# Swapping side chains on a minibinder for a Treponema HRDC domain

This site asks a binder to handle several kinds of chemistry at once. A nonpolar patch of valine, proline and tyrosine lies among charged side chains and beside a glycine-containing loop with exposed backbone. Covering the patch sheds water favorably, but polar groups buried along the way need new partners.

The target is an HRDC domain-containing protein from Treponema, possibly just one domain of it: MRISHKLPVCPDRLLYEAIKDWRRYAVEEENVPPYVIFGDRTIEDLILRKPRTVRELLNVFGIGEIKAEKFGSALLRLVEDAGR

The starting design is a helical minibinder of 92 residues: MSLYEILRLKSLEQLISEAVAQYNEALSKAGKVSKEAQEVIDLYAQVVLEKYGEKGFKEFMEATKNARVANGVSKAELDAIIKKQEDMIFNN

Computed backbone of the complex, before any changes:
């Protein structure tokens, strides 16, 4: 299995990069390594599932109630924007 | 193949021994672990977490602890840092 840098479709690659860019911002605020925010497997699952609601976001690998409350609005907006 | 893809092929024992070796090499060469070196080592930790879960991750952090203390962080301070990070990872 390959990670998202191997995605063949332009929109999924743009979404991948947008999520990684947003994670960098969160890293600076939290002062922790990127994988502590969420790892690349979480990014792959966000791209696969493309959640549109908090309930759907809670099904994403590595996202529970605390991270959904903290990061959910931003992540859902990124997924919505990529779908346009 | 990316480094991430290469690391995903490795056993927990390999990931641990390589991460310790990288800490030791960085300290021997420069007296500290550079930001770039730390980013590579963090990728090892990420792969351990994703592939081996909470149990493997805790084993990785415990096994690399002595090398991390040698990098100039006290044992008590390191324990506090690890606890904060584990809380953020596992109390998601």
């Amino acid at each position: 299995m390959r990670i998202s840098h191997k995605l063949p479709v332009c929109p999924d690659r743009l979404l991948y990069e947008a999520i990684k860019d947003w994670r960098r911002y969160a890293v600076e605020e939290e002062n922790v390594p990127p994988y502590v925010i969420f790892g690349d497997r979480t990014i792959e699952d966000l791209i696969l599932r493309k959640p549109r609601t908090v309930r759907e976001l809670l099904n994403v690998f590595g996202i529970g109630e605390i991270k959904a409350e903290k990061f959910g609005s931003a992540l859902l907006r990124l997924v919505e924007d990529a779908g346009r | 193949m990316s480094l991430y893809e290469i690391l995903r092929l490795k056993s927990l024992e390999q990931l641990i021994s390589e991460a310790v070796a990288q800490y030791n090499e960085a300290l021997s060469k420069a007296g500290k672990v550079s930001k770039e070196a730390q980013e590579v080592i963090d990728l090892y930790a990420q792969v351990v977490l994703e592939k081996y879960g909470e149990k493997g991750f805790k084993e990785f952090m415990e096994a690399t602890k002595n090398a991390r203390v040698a990098n100039g962080v006290s044992k008590a301070e390191l324990d506090a840092i690890i606890k904060k990070q584990e809380d953020m990872i596992f109390n998601n």

Every structure and binding effect here comes from computation, not from experiment.

At the start, binder D42, A45, Q46, F57 and I89 surround target Y35. Binder E50 hydrogen-bonds to the backbone of target D40 and R41, and the terminal N92 meets the target's G62–K67 stretch. All swaps are in the binder, and each round is built on and compared with the best design so far.

## Round 1: V33I + Q85Y + I89L

Binder V33, in a loop, has no steady target contact. On helix 5, Q85 rests against target P33 and V36, and I89 against Y35 and V36.

Predicted affinity is higher, and all three swaps carry forward. Y85 now covers target V32 as well as P33 and V36, L89 keeps only V36, and I33 stays clear of the target. An aromatic ring plausibly suits this nonpolar patch better than an amide, though the swaps are not tested separately.

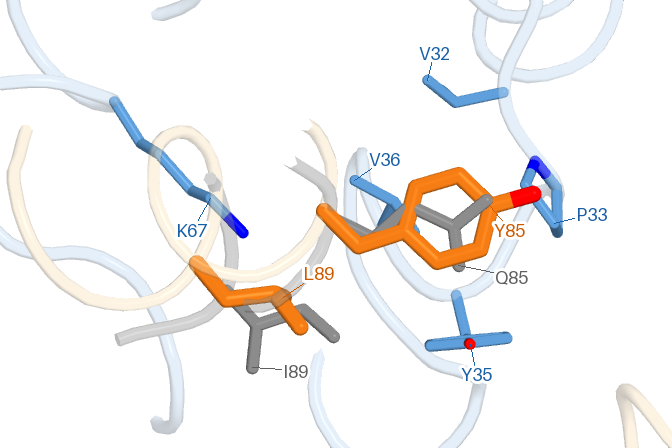
Q85Y and I89L near target V32, P33, Y35, V36 and K67, with old side chains gray, new ones orange and target residues blue. These views use one predicted model apiece and draw its polar contacts as dashes; the text follows the consensus of the predictions, so the two can differ.

## Round 2: Y85E + N92Q

Binder Y85 covers target V32, P33 and V36, while N92 makes a backbone hydrogen bond with target I66.

The pair comes out behind in the prediction and is dropped. E85 hydrogen-bonds to target Y35 and retains V36, but leaves V32 and P33. Q92 leans on G62, G64 and K67 without the backbone bond. The new polar contact may not repay the lost nonpolar cover and terminal pairing.

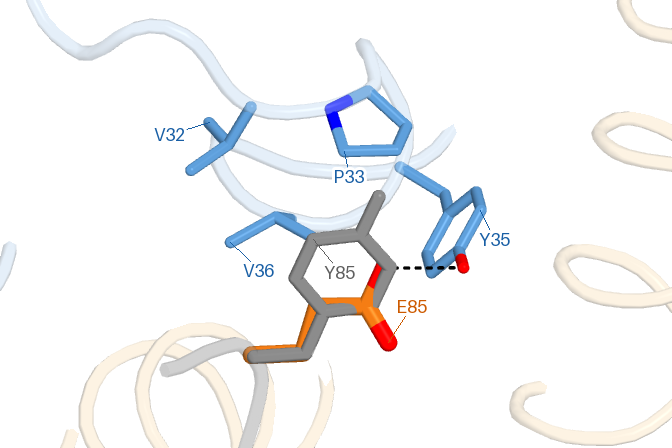
Y85E with target V32, P33, Y35 and V36.

## Round 3: E50V + M88V

On helix 3, binder E50 hydrogen-bonds to the backbone of target D40 and R41 and touches R41 and F61. On helix 5, M88 spans target E30, V32 and V36.

Predicted affinity is far lower, and the variant is set aside with no reliable binding pose. Valine cannot supply glutamate's side-chain hydrogen bonds or match methionine's reach, so either loss could be responsible.

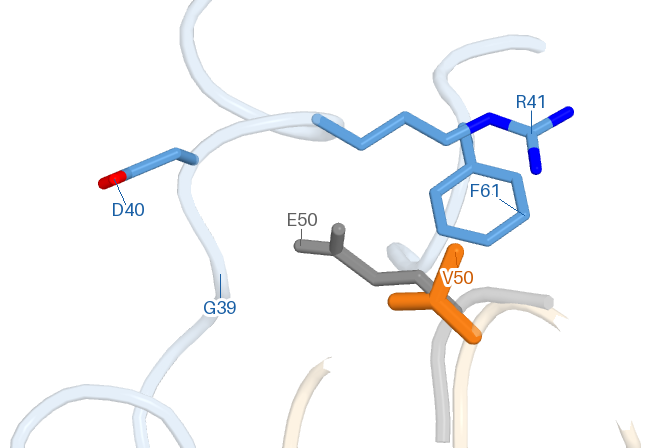
E50V laid onto the earlier pose, beside target G39, D40, R41 and F61.

## Round 4: E5G + F57Y + L89K

Binder E5, on helix 1, has no lasting contact with the target. F57, on helix 4, sits against target Y35, and L89 against V36.

Together the swaps are predicted to diminish binding sharply, so none is kept. The binder's placement becomes uncertain. Lysine and the added hydroxyl both bring polarity to nonpolar contacts, and glycine may weaken helix 1.

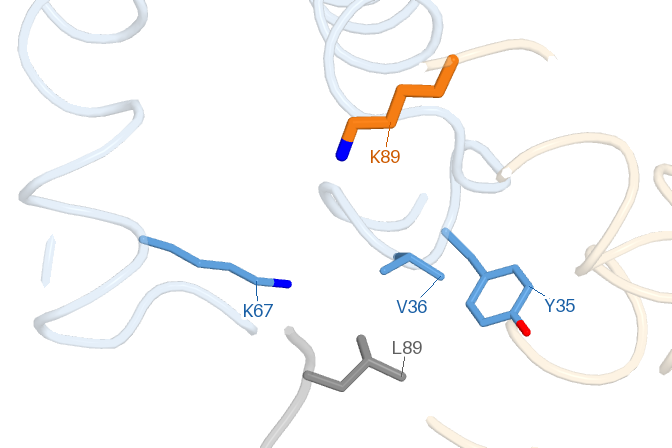
L89K overlaid on the earlier pose, with target Y35, V36 and K67.

## Round 5: E5Y + A45K

Binder E5 makes no steady contact, whereas A45, on helix 3, sets its methyl group against target Y35.

This variant falls far behind in the prediction and is discarded. No trustworthy complex emerges. A long, charged lysine probably fits poorly where alanine meets the ring, although E5Y may contribute.

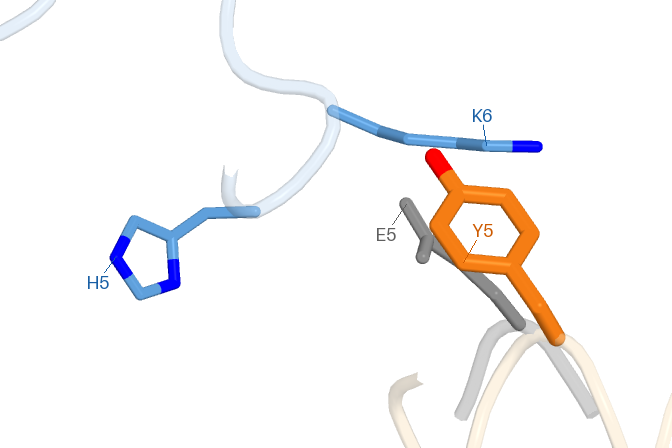
E5Y placed on the earlier pose, near target H5 and K6.

## Round 6: Y4F + M88Q + N92L

Binder Y4 touches target D40 and hydrogen-bonds to the R41 backbone. M88 lies over target E30, V32 and V36, and N92 pairs with the I66 backbone.

Predicted affinity is much lower, and the swaps go no further. Without a dependable pose, the reasons are conjecture: phenylalanine lacks the hydrogen-bonding hydroxyl, glutamine puts an amide against valines, and leucine offers the polar loop a greasy side chain.

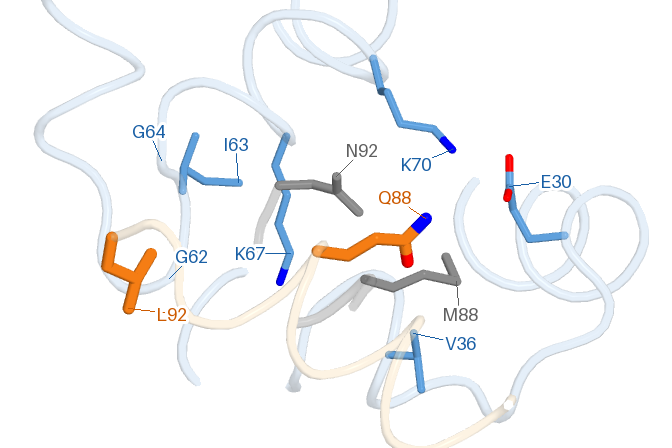
M88Q and N92L with target E30, V36, G62, I63, G64, K67 and K70.

## Round 7: Y4K + R8K + D42P

On helix 1, binder Y4 meets target D40 and R41, and R8 forms a salt bridge with target E44. On helix 3, D42 rests on target P33 and Y35.

The combination is predicted to diminish binding greatly and is abandoned. Its position on the target is unresolved. Proline may distort helix 3, and K4 replaces a ring with a positive charge near target R41.

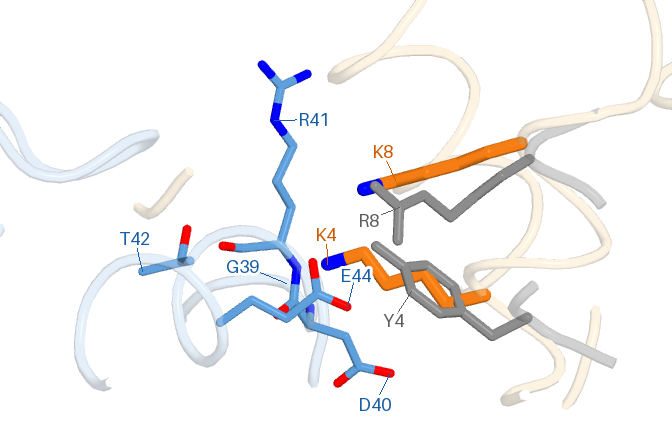
Y4K and R8K laid onto the earlier pose, with target G39, D40, R41, T42 and E44.

## Round 8: K84R + Y85F + N92Q

Binder K84, on helix 5, hydrogen-bonds to the backbone of target E30 and touches V32. Y85 covers target V32, P33 and V36, and N92 bonds to the I66 backbone.

Though each swap is conservative, the set comes out far behind in the prediction and is not retained. There is no credible pose to explain why. N92Q also features in the milder loss of round 2, which makes it a suspect without isolating it.

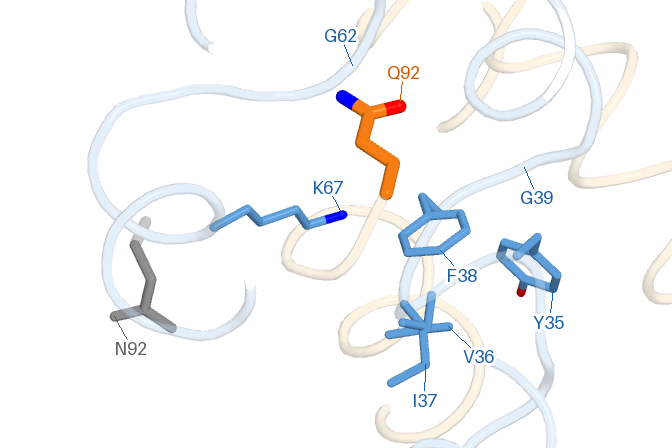
N92Q on the earlier pose, with target Y35, V36, I37, F38, G39, G62 and K67.

## Round 9: K84R + L89P

Binder K84 contacts target V32 and the E30 backbone, and L89 nestles against target V36.

Predicted affinity is far lower, no convincing complex forms, and the pair is dropped. Proline is the likelier cause, since it lacks the backbone NH that a helix needs and could displace both M88 and the terminus.

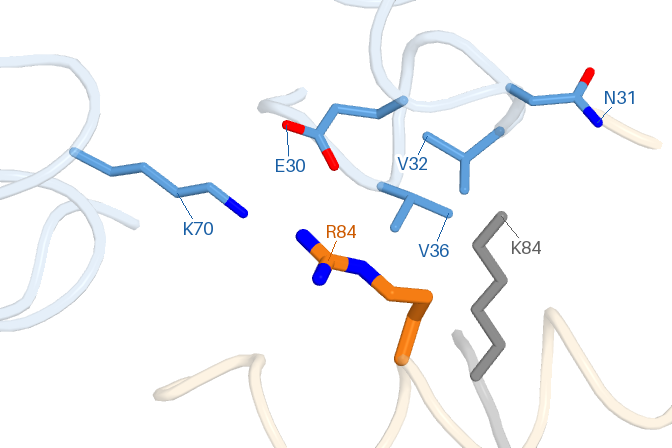
K84R overlaid on the earlier pose, near target E30, N31, V32, V36 and K70.

## Round 10: A21R + L49A

Binder A21, on helix 2, has no steady target contact, and L49, on helix 3, only grazes target Y35.

These swaps are predicted to boost binding, and both join the best design so far. Neither new residue holds a contact, but others gain: binder Q46 hydrogen-bonds to target D40, M88 makes a backbone hydrogen bond to K67, and L89 reaches Y35. Trimming leucine may let its neighbors settle closer, though an indirect effect of R21 cannot be excluded.

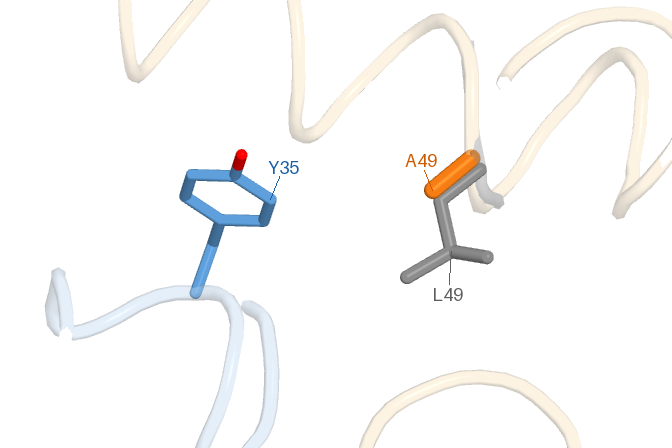
L49A beside target Y35.

## Round 11: K51D + K84R

Binder K51, on helix 3, makes no lasting target contact. K84 touches target V32 and hydrogen-bonds to the E30 backbone.

The pair comes out ahead in the prediction and carries forward. R84 keeps the backbone bond and trades V32 for a salt bridge with E30, while D51 brushes target R41. Arginine's broad guanidinium seems suited to engaging backbone and carboxylate together, and aspartate may complement R41. The gain comes even though binder R8 loses its bridge to target E44 and sits near the like-charged R41. It also suggests that the partner swaps drove the losses in rounds 8 and 9.

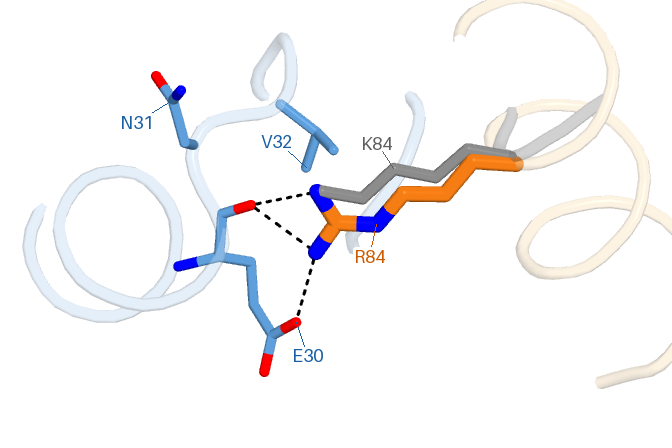
K84R with target E30, N31 and V32.

## Round 12: A45L + E50D

Binder A45 touches target Y35. E50 bonds to the backbone of target D40 and R41 and lies against R41 and F61.

Predicted affinity is much lower, so neither swap stays. L45 still meets Y35, but D50 loses the backbone bonds and F61, keeping only a contact with R41. Binder Q46 picks up a bond to the D40 backbone. Aspartate appears too short to do glutamate's job despite its equal charge, and leucine's bulk may add to the cost.

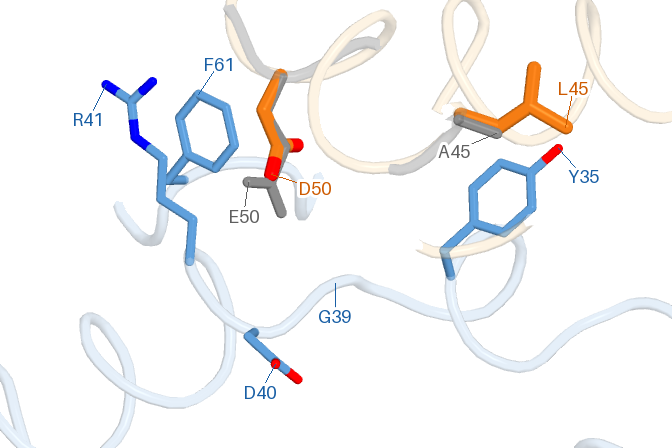
E50D and A45L with target Y35, G39, D40, R41 and F61.

## Round 13: K55S + T64I + Y85I

Binder K55 and T64, on helix 4, have no steady target contacts, while Y85 spreads over target V32, P33 and V36.

The three swaps are predicted to diminish binding severely and are set aside. The binder finds no reliable position. Isoleucine is nonpolar but may lack the ring's breadth, and the helix 4 swaps could disturb the fold.

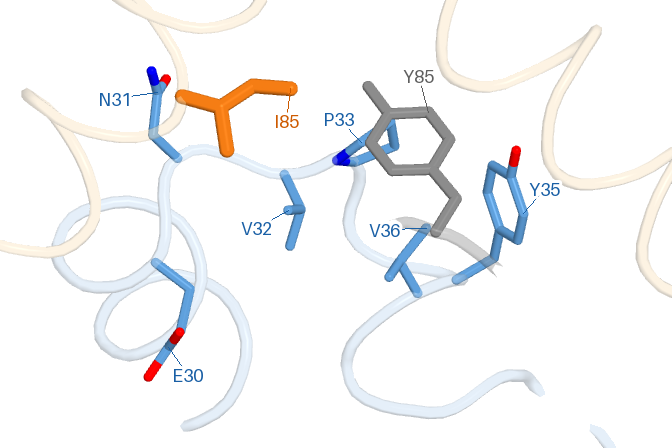
Y85I placed on the earlier pose, with target E30, N31, V32, P33, Y35 and V36.

## Round 14: Q46E + R84K

Binder Q46 touches target Y35, G39 and D40 and hydrogen-bonds to D40. R84 engages both the backbone and carboxylate of target E30.

In the prediction this pair comes out far behind, and it is discarded. E46 keeps only Y35, and K84 regains V32 but loses the salt bridge. Binder Y4 also leaves D40, and E50 loses its bonds to the target backbone. Repulsion between E46 and target D40 probably opens this side of the interface, with the return to lysine perhaps adding to the loss.

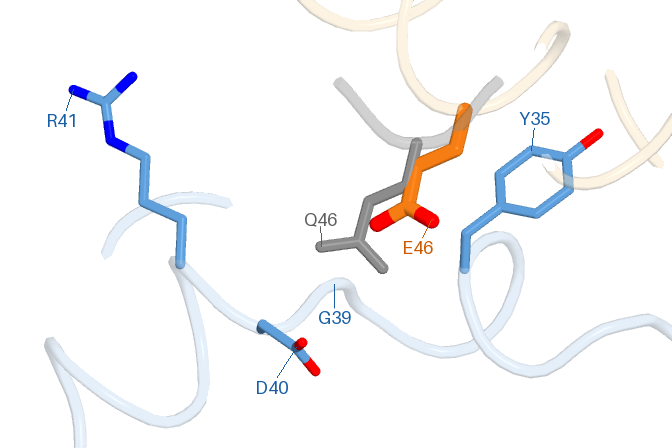
Q46E with target Y35, G39, D40 and R41.

## Round 15: D42Y + N92S

Binder D42 rests on target P33 and Y35. N92 now hydrogen-bonds to the backbone of target G62, pairs backbone to backbone with G64, I66 and K67, and leans on K67.

Predicted affinity is far lower, with no dependable pose, and the swaps are dropped. Tyrosine may crowd P33 and Y35, while serine may be too short to reach G62.

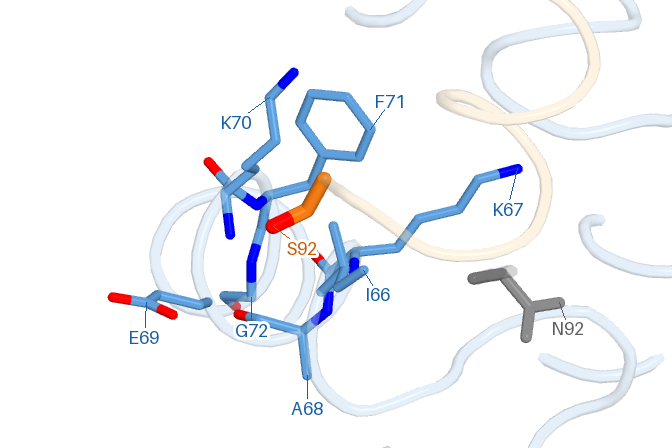
N92S laid onto the earlier pose, near target I66, K67, A68, E69, K70, F71 and G72.

## Round 16: M88Q + N92T

Binder M88 covers target V32 and V36 and makes a backbone hydrogen bond to K67. N92 is tied into the target backbone at G62, G64, I66 and K67.

The pair is predicted to diminish binding greatly and is not kept. Q88 retains only V36. T92 still touches K67, but its backbone pairs with G64 and E65, and the G62 bond disappears. Binder Q46 also loses its bond to target D40, and R84 its salt bridge to E30. Weaker nonpolar cover and a shifted terminus may together loosen the whole interface.

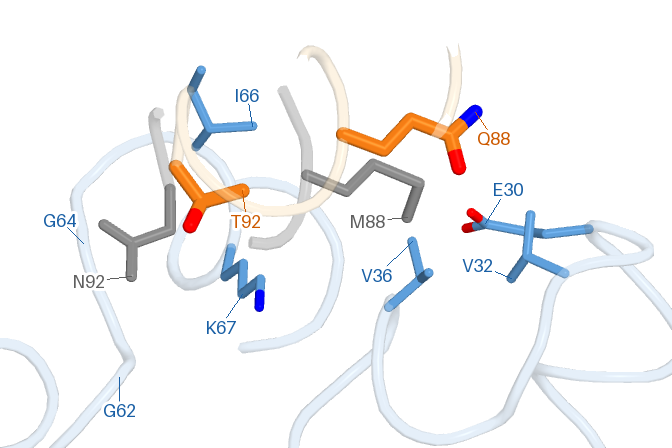
N92T and M88Q with target E30, V32, V36, G62, G64, I66 and K67.

## What this target wants from a binder

The best design overall is that of round 11, carrying A21R + V33I + L49A + K51D + K84R + Q85Y + I89L. Its predicted affinity is far higher than the starting design's, and its interface is modelled with confidence.

Final sequence: MSLYEILRLKSLEQLISEAVRQYNEALSKAGKISKEAQEVIDLYAQVVAEDYGEKGFKEFMEATKNARVANGVSKAELDAIIKRYEDMLFNN

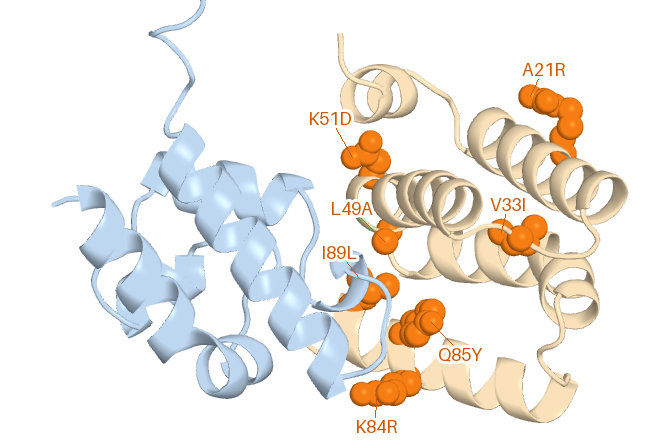
The whole final complex, with the target pale blue, the binder pale orange and side chains that differ from the start as orange spheres.

Because swaps came in groups, single-position preferences remain inferences. Over target V32, P33, Y35 and V36, the predictions favor broad nonpolar cover from binder Y85, M88, L89 and F57, with small residues at 45 and 49 and the compact D42 alongside.

Around that patch, they favor polar groups of suitable length and charge. Binder Q46 offers target D40 a neutral amide, with Y4 packed nearby. E50 reaches the backbone of target D40 and R41, R84 engages target E30, and N92 fits the backbone from target G62 to K67.

The predictions argue against a negative charge facing target D40, a shorter side chain at binder 50, and bulk at 42 or 45. They also disfavor charged or polar replacements over the valines, prolines in the contact helices, and replacing the terminal asparagine.